Worked questions on a minibinder for the universal stress protein UspA

The target is the universal stress protein UspA from Ktedonobacteria, shown here as a sequence that may be one domain of the protein. It belongs to a widespread family linked to survival under stress. The binder is a minibinder of 87 residues, built mainly from two helices. All structures and binding effects described here come from computation, and none has been measured at the bench.

Target sequence: MFQKILVPLDGSLYAKRALPVAARIARSTGASLLLVRITYPSIEFTRYPRVLAGPEELDTEITEAGVELAESYLRQVATSELLAGIEVTIQTAVSTTTAQTILELADTAKADLIILSSHGYTGLKRWALGGVAHKLTRISSVPLLVIHDENESQHAIASLHPQPLHLMVALDGSAISESILAPALQLGIALAVPESATLHLVQVLPFPEKHGRFTTHRAIEEARERIINETYLYLEEVKKRLLSGNLAYPNLQITTSVLVHEDIAHTLVEAAKNTQVLPASVGSIPNTDHIDMLAMATHGRSGLDHWALGSITERVLDTTKQPIFIVHTSVDQSQAAESQAPGEALPVE

Starting binder sequence: DDEDDEDDEDDEEIERFRLIREYDKLQEKKYNNQVNALISQLEFKMAAEDGELTPEFYREFKREAKEFEREERKLDREIREVEERLQ

Here is the predicted structure of the unmutated complex.
């Protein structure tokens, strides 16, 4: 999976937060890095009459100077001590459509992972990386690892030394949500080796209230218990598949938990902060103070893998402080997965 | 605006986000309908086991079962329509 990692940079300290994480993955897997900087063209002046903007030769010189500065910056990063021993290439582009250009460069370079920082600040001069992360989660066909907020470089995934790693993997019972499993496992191993990697498989169940003439508390509680148990058995079957797979890692641990709450995104974000305060739970999560990373597929029940972002994933991206790993499912992959999905019918037999 | 990628929202992009939200709402309604159908089935089972199954209870259970089935078919159609518009 990880052979070429694309890292968008914009010269800010925020964008650089992705570099320690990318370096750790590259050293663990032998992946190469592609550092990308998109510069804003001076062609914004061409939206105005040319008599007001001055000669076209000046606009060209300003744009070329911006590209030279971007290349110089990328070379300085590429030769830094942080990236020592890693195969690094650089690429600049001039564009006003930053997210689309990043995806074009990723396709051309055959990048199989994009790691970028969100900006963590409201409404400032980051020319697009905060907005770029959000746009990429809507349209990217390449897996994304988004690094959040100040002090994100202190996460275990950015450490100079391997540490035990805890990933929370969100599932919803659909085959599309399961498209996160293989990439999340590979990423967890890449970040943890030789230490332990623990995947915490979590499904959050909203539970509606039924009102009716003959509705009883007894029937409601029995339905709740049945749905929780069926979901737990599903998660245990996923665990068995992962532990018996070709990607098995000797120091791999997998836990399963069913949470019951109406607000799925909020519950995932809160559970990632402190697994000990999880709402109603079946299964066990190791006693840990925090989760190092959230992992989820876009739009887990939809079959809309050409759509980059489901409402739950978008809310998690917007509210979590943890790194988040997002995978998008292709239409062809989605169609095959949906034919095997257990969530379309509750077996009565 | 400094976040031009986020600001390239046109009428087509806004409509696609609206359709995704509608899809999510429809899937939530389908799940809720399935849970309520399960509760109804358990109410019937418990009444039968307890010897409390009256003709009125049985008629209400059958009425609800037909309503849950009808609602699921309606939601499946609406989901397919949204899926087609998103393609």
């Amino acid at each position: 999976m990880f052979q070429k990692i694309l890292v968008p940079l914009d010269g800010s300290l925020y964008a650089k937060r992705a570099l320690p994480v990318a370096a750790r993955i590259a050293r663990s897997t032998g992946a190469s890095l592609l550092l990308v900087r998109i510069t804003y063209p001076s062609i914004e002046f061409t939206r105005y009459p040319r008599v007001l903007a001055g000669p076209e030769e000046l606009d060209t010189e300003i744009t070329e100077a911006g590209v030279e500065l971007a290349e110089s910056y990328l070379r300085q990063v590429a030769t830094s001590e942080l990236l020592a021993g890693i195969e690094v290439t650089i690429q600049t582009a001039v564009s006003t459509t930053t997210a689309q250009t990043i995806l074009e460069l990723a396709d051309t370079a055959k990048a199989d992972l994009i790691i970028l920082s969100s900006h963590g600040y409201t409404g400032l001069k980051r020319w697009a990386l905060g907005g770029v992360a959000h746009k990429l989660t809507r349209i990217s066909s390449v897996p994304l690892l988004v690094i959040h907020d100040e002090n994100e470089s202190q996460h275990a995934i950015a450490s100079l030394h391997p540490q035990p790693l805890h990933l929370m993997v969100a599932l919803d019972g659909s085959a599309i949500s399961e498209s996160i499993l293989a990439p999340a496992l590979q990423l967890g191993i890449a970040l943890a080796v030789p230490e332990s990697a623990t995947l915490h498989l979590v499904q959050v169940l909203p539970f509606p209230e039924k009102h009716g003439r003959f509705t009883t508390h007894r029937a409601i509680e029995e339905a709740r218990e049945r749905i929780i148990n069926e979901t737990y058995l599903y998660l245990e079957e996923v665990k068995k598949r992962l532990l018996s797979g070709n990607l098995a890692y000797p120091n791999l641990q997998i836990t399963t938990s069913v949470l019951v709450h109406e607000d799925i995104a909020h519950t995932l974000v809160e559970a990632a902060k402190n697994t000990q305060v999880l709402p109603a739970s079946v299964g066990s999560i190791p006693n840990t103070d925090h989760i190092d990373m959230l992992a989820m597929a876009t739009h887990g029940r939809s079959g809309l893998d050409h759509w980059a972002l489901g409402s739950i994933t978008e809310r998690v991206l917007d509210t979590t402080k943890q790194p988040i790993f997002i995978v998008h499912t292709s239409v062809d992959q989605s169609q095959a997965a949906e034919s095997q999905a257990p969530g379309e019918a509750l077996p009565v037999e | 605006d400094d976040e031009d990628d986020e600001d390239d929202e046109d009428d087509e992009e806004i409509e696609r986000f609206r359709l995704i939200r509608e899809y999510d709402k429809l899937q939530e309604k389908k799940y809720n309908n399935q849970v309520n159908a399960l509760i109804s089935q358990l109410e019937f089972k418990m009444a039968a086991e307890d010897g409390e199954l009256t003709p009125e209870f049985y008629r209400e259970f059958k009425r609800e079962a037909k309503e849950f089935e009808r609602e699921e078919r309606k939601l499946d159609r609406e989901i397919r329509e949204v899926e087609e518009r998103l393609q």

The modelled site is mixed in character. Its greasy part includes target Phe207, Pro208, Ala219, Ala223 and Ile227, which meet binder Val35, Leu38, Ile39 and Leu42 along helix 1. Around it lie charged target residues. Lys210 pairs with binder Glu43 and Glu64, Arg218 with binder Asp50, and Glu314 with binder Arg21. Helix 2 adds Phe57 and Glu60, which both rest on target Phe214. The binder's N-terminal loop lies near target Tyr40 and Thr96. In each question below, a variant is compared with the parent sequence, meaning the best design so far.

1. Asp50 lies on helix 1 of the binder. What does p.Asp50Gly do? It is predicted to destabilize the complex strongly, so the parent sequence stays as it was. Asp50 forms a salt bridge with target Arg218, whereas Gly50 has no side chain to offer and keeps no lasting contact with the target. The binder also shifts in the model. The likely reason is the loss of a negative charge facing a positive one.

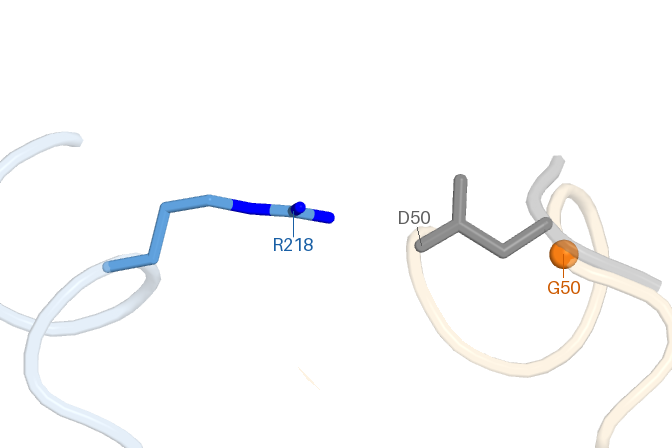
Close-up of p.Asp50Gly with target Arg218, the old side chain in gray, the new one in orange and the target in blue. Throughout, dashed lines are the polar contacts of just the one model drawn; only those that persist from model to model count as bonds in the text.

2. Two helix 1 positions change together in p.Ile20Val + p.Glu43Arg. How does the complex respond? The pair is expected to hurt binding badly, and the parent sequence is kept. In the parent, Ile20 lies against target Trp307. Glu43 pairs with Lys210, hydrogen-bonds to Thr215 and to the backbone of Thr215 and Thr216, and rests on Ala219. The variant cannot be placed reliably, so its own contacts are unknown. Arg43 would put a positive charge near Lys210, a plausible source of trouble, but this pair alone cannot say which mutation matters.

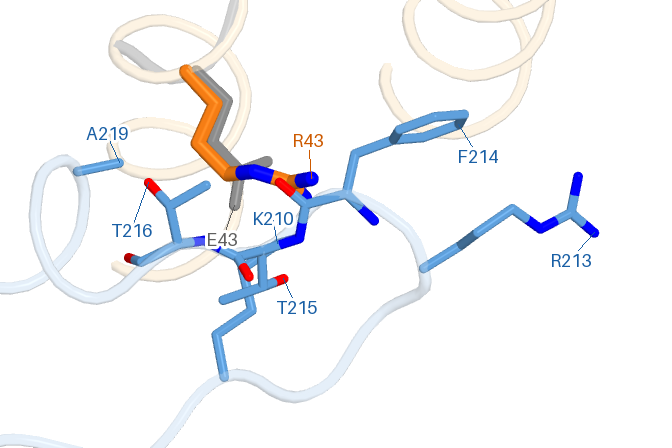
Close-up of p.Glu43Arg, with the variant laid onto the earlier design's pose, near target Lys210, Arg213, Phe214, Thr215, Thr216 and Ala219.

3. Does one extra carbon matter in the N-terminal loop, as in p.Asp4Glu? The model expects essentially no change, and the parent sequence is retained. Asp4 only grazes target Tyr40, and Glu4 holds no lasting contact. Binder Ile20 also loses its packing on Trp307, with no evident cost. The mutation keeps the negative charge at a place that contributes little, which probably explains the flat result.

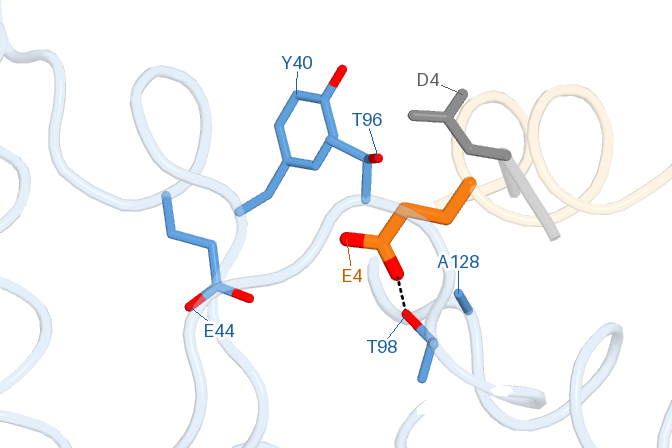
Close-up of p.Asp4Glu near target Tyr40, Glu44, Thr96, Thr98 and Ala128.

4. What if the neighboring loop residue gives up its charge, as in p.Glu3Ala? The complex is predicted to be about as stable as before, so the parent sequence carries on unchanged. Glu3 has no lasting partner on the target in this model, and Ala3 makes only a slight touch on Thr96. With no contact to lose, the small side chain seems to be tolerated.

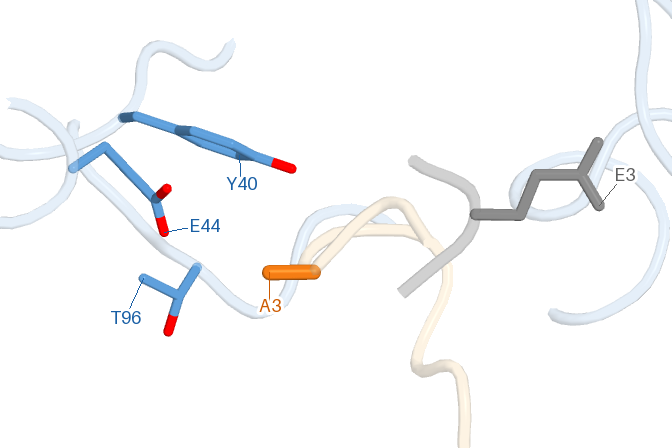
Close-up of p.Glu3Ala, with the old binder laid onto the new pose, near target Tyr40, Glu44 and Thr96.

5. p.Asp2Gln swaps a charged side chain for a longer, neutral one near the start of the loop. Is there an effect? None that the prediction can distinguish, and the parent sequence remains. Asp2 has no steady contact, while Gln2 lies against target Tyr40. A new contact therefore appears without a predicted gain, perhaps because a single touch from a loop end adds little.

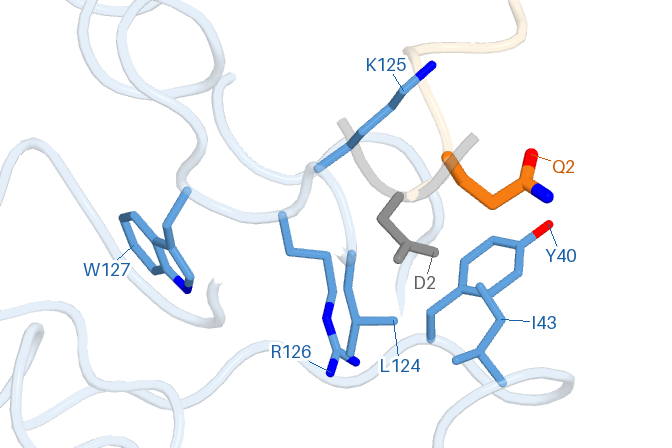
Close-up of p.Asp2Gln near target Tyr40, Ile43, Leu124, Lys125, Arg126 and Trp127.

6. Phe57, on helix 2, rests on target Phe214. How does p.Phe57Tyr, which adds a hydroxyl group to the ring, compare? It is predicted to destabilize the complex, and the parent sequence is kept. Tyr57 still packs on Phe214, so the aromatic contact survives. Elsewhere the binder shifts: Glu43 loses its salt bridge with Lys210 and its side-chain hydrogen bond to Thr215, while Ile20 moves from Trp307 to Ala308. The harm may come from those lost polar contacts rather than from position 57 itself.

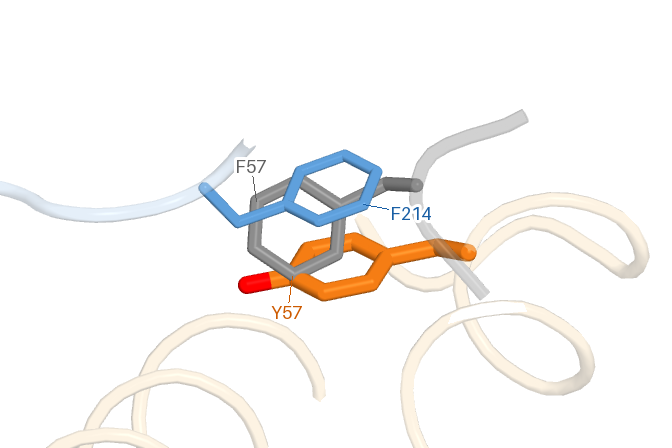
Close-up of p.Phe57Tyr with target Phe214.

7. Consider p.Asn36Lys + p.Glu64Asp, one mutation on each helix, both near target Lys210. What follows? The variant is expected to hurt binding severely, leaving the parent sequence in place. Asn36 packs on Lys210 and Glu64 forms a salt bridge with it. The model gives no trustworthy arrangement for the variant. Lys36 would bring like charge toward Lys210, which may be part of the problem, while Asp64 keeps its charge on a shorter side chain. The two effects cannot be separated here.

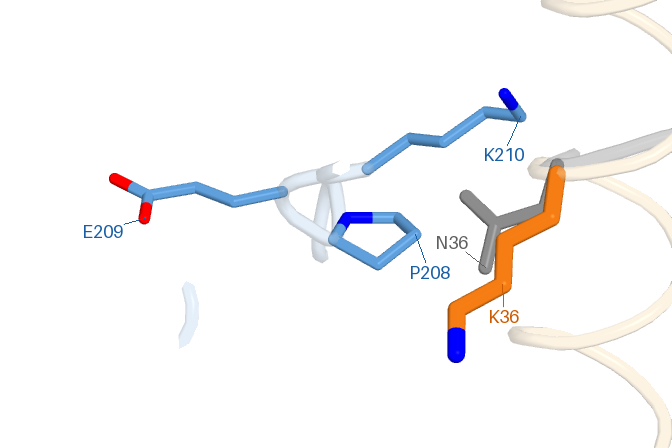
Close-up of p.Asn36Lys, with the variant laid onto the earlier design's pose, near target Pro208, Glu209 and Lys210.

8. Can two bulky aromatic side chains sit side by side on helix 1, as in p.Leu42Trp + p.Glu43Trp? The complex is predicted to be strongly destabilized, and the parent sequence stands. Leu42 packs on target Glu222 and Ala223, next to the charged and hydrogen-bonded contacts of Glu43. The variant's pose is too uncertain to read. Trp43 carries no negative charge for Lys210, a likely handicap, but the share owed to Trp42 is unknown.

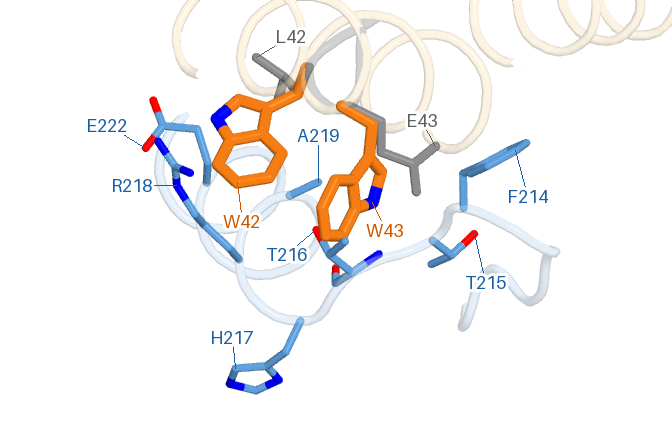
Close-up of p.Leu42Trp + p.Glu43Trp, with the variant laid onto the earlier design's pose, near target Phe214, Thr215, Thr216, His217, Arg218, Ala219 and Glu222.

9. What does p.Glu43Arg do on its own, with Ile20 left alone? It is expected to be strongly harmful, so the parent sequence does not change. The reversed charge now faces Lys210 without any second mutation to share the blame, and again no dependable pose emerges. Repulsion between like charges is a reasonable explanation. The mutation is enough by itself to account for a large loss in the earlier pair, though any contribution from Val20 stays untested.

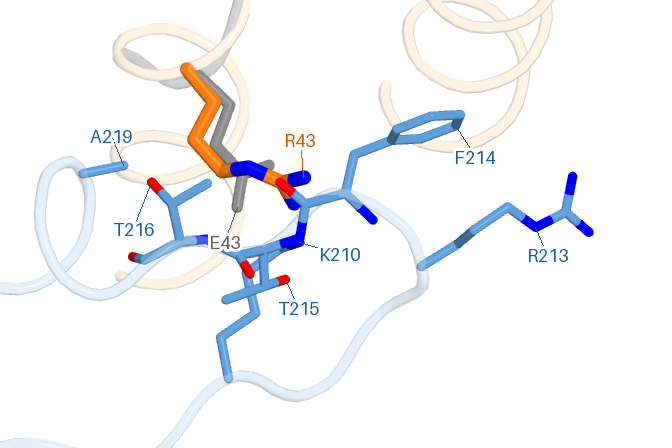
Close-up of p.Glu43Arg alone, with the variant laid onto the earlier design's pose, near target Lys210, Arg213, Phe214, Thr215, Thr216 and Ala219.

10. If a positive charge is one option at this position, what about a neutral, greasy side chain, p.Glu43Met? This too is predicted to destabilize the complex greatly, and the parent sequence is retained. Methionine brings no repulsive charge, but it cannot form a salt bridge with Lys210 or replace the carboxylate's hydrogen bonds to the threonines. The model finds no reliable placement. The common factor among the position 43 variants is the missing negative charge, which suggests that Glu43 is needed for what it supplies.

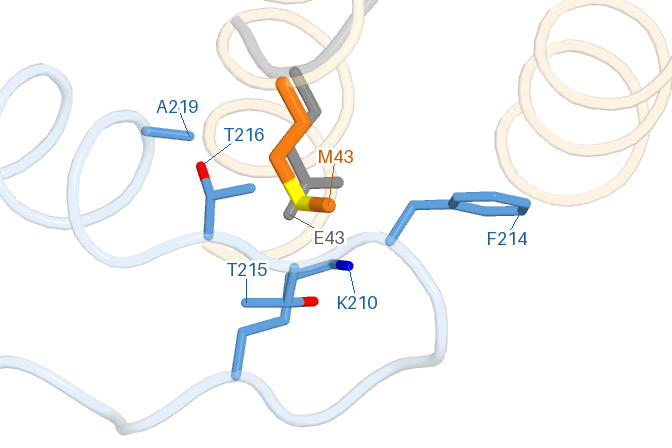
Close-up of p.Glu43Met, with the variant laid onto the earlier design's pose, near target Lys210, Phe214, Thr215, Thr216 and Ala219.

11. p.Val35Trp + p.Glu64Ile enlarges a greasy residue on helix 1 and removes a charge from helix 2. With what result? A large loss of stability is predicted, and the parent sequence holds. Val35 packs on target Phe207, Pro208 and Ile227, and Glu64 pairs with Lys210. No confident arrangement of the variant is available. Trp35 may be too large for its place, and Ile64 cannot pair with lysine, but either mutation or both could be responsible.

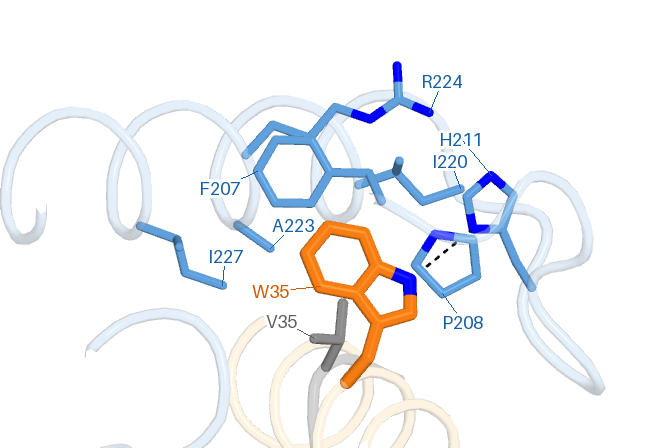
Close-up of p.Val35Trp near target Phe207, Pro208, His211, Ile220, Ala223, Arg224 and Ile227.

12. Two acidic residues at the edge of the interface are replaced in p.Asp8Phe + p.Glu83Ala, one in the N-terminal loop and one on helix 2. Where does this lead? The variant is predicted to stabilize the complex and becomes the new parent sequence. The contacts explain little of this. Position 8 only brushes target Lys135 before and after, and Glu83 gives up a faint touch on Leu304. The binder shifts, Arg16 gains packing on Arg301, and Ile20 loses Trp307. Which mutation helps is unresolved.

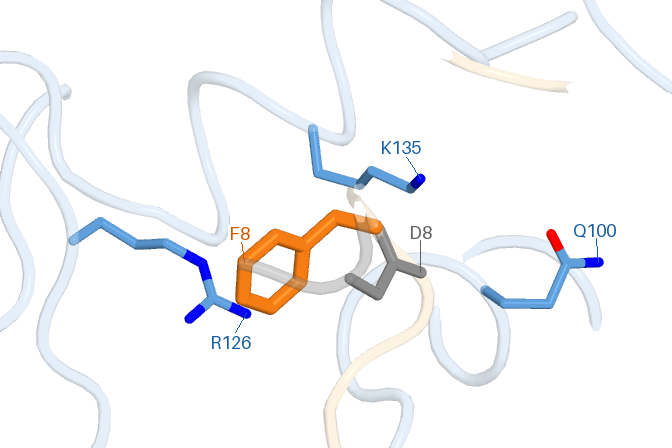
Close-up of p.Asp8Phe near target Gln100, Arg126 and Lys135.

13. With Phe8 and Ala83 now in place, how does the loop take a rigid residue, p.Asp4Pro? No clear change is expected, so the parent sequence stays. Asp4 barely meets Thr96, and Pro4 barely meets Tyr40. The pose moves, Glu9 gains a salt bridge with target Arg138, and Asp24 gains packing on Ser311, yet these additions bring no predicted benefit. Position 4 probably sits too loosely on the target to matter much.

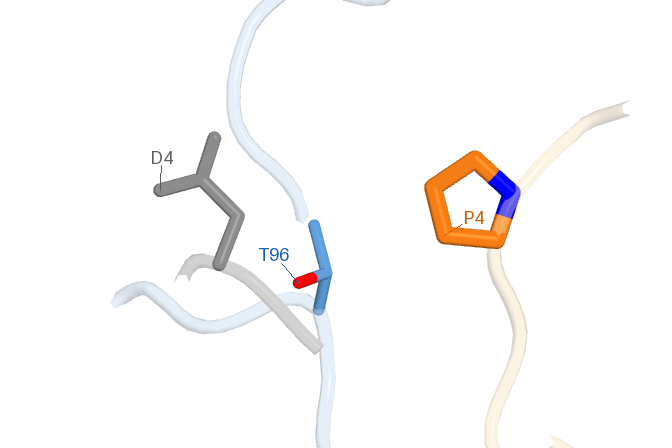
Close-up of p.Asp4Pro, with the old binder laid onto the new pose, near target Thr96.

14. Glu72 lies on helix 2. Does replacing its charge with a greasy side chain, p.Glu72Ile, alter the prediction? The complex is modelled as about equally stable, and the parent sequence is kept. Neither residue has a lasting contact with the target, which fits the neutral outcome. Around it, Glu9 pairs with Arg138 and Phe68 packs on Lys210, while Glu43 loses its hydrogen bond to the backbone of Thr215. These changes leave no visible net effect.

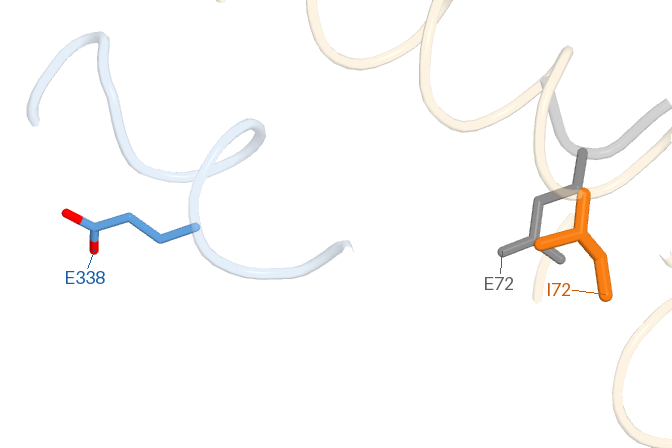
Close-up of p.Glu72Ile near target Glu338.

15. Met46, on helix 1, packs on target Arg218, Ala219 and Glu222. What does p.Met46His do? It is predicted to stabilize the complex, and it joins Phe8 and Ala83 in the parent sequence. His46 keeps all that packing and adds a hydrogen bond to Glu222. Nearby, Lys45 gains a salt bridge with Glu222, Glu49 gains one with Arg218, and Leu42 packs on Ala219. Glu43 loses its hydrogen bond to the backbone of Thr215. A polar ring probably suits this charged patch better than methionine does.

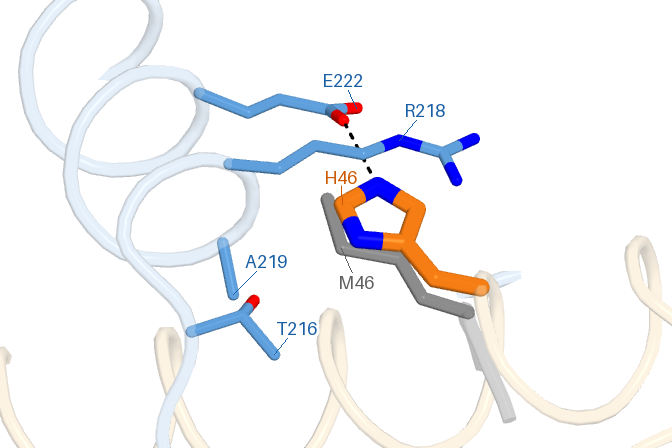
Close-up of p.Met46His near target Thr216, Arg218, Ala219 and Glu222.

The best design therefore carries p.Asp8Phe + p.Met46His + p.Glu83Ala, and it is predicted to bind far better than the starting sequence.

Final binder sequence: DDEDDEDFEDDEEIERFRLIREYDKLQEKKYNNQVNALISQLEFKHAAEDGELTPEFYREFKREAKEFEREERKLDREIREVAERLQ

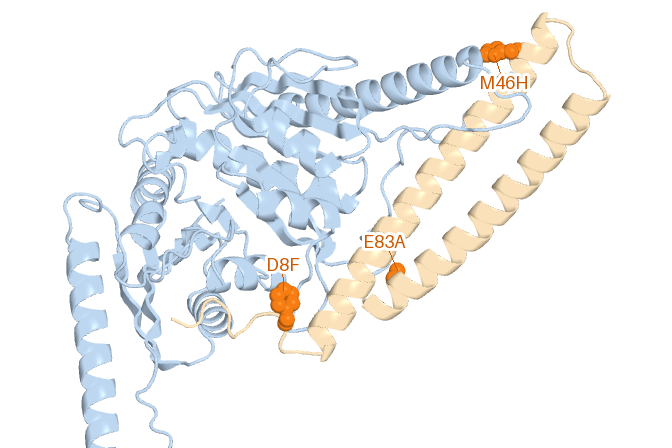
The whole final complex, with the target in pale blue, the binder in pale orange and the side chains that differ from the start shown as orange spheres.

What does this target want from a binder? The predictions favor a helix 1 that sets greasy side chains at positions 35, 38, 39 and 42 against the patch around Phe207, Ala219, Ala223 and Ile227, with acids placed to meet the target's positive charges. Glu43 is the clearest requirement: arginine and methionine each fail there alone, and tryptophan fails alongside a second mutation. Asp50 should stay acidic for Arg218. Position 46 favors histidine over methionine, beside Glu222. On helix 2, Phe57 is preferred to tyrosine, and Glu64 looks useful opposite Lys210, although it was changed only together with other residues. For the same reason, the cautions against lysine at 36 and tryptophan at 35 or 42 remain tentative. Positions 2, 3 and 4 tolerated the changes tried, as did position 72. Phenylalanine at 8 and alanine at 83 are favored as a pair, with the credit undivided. Above all, avoid removing the acids that face Lys210 and Arg218, or setting a positive charge in their place.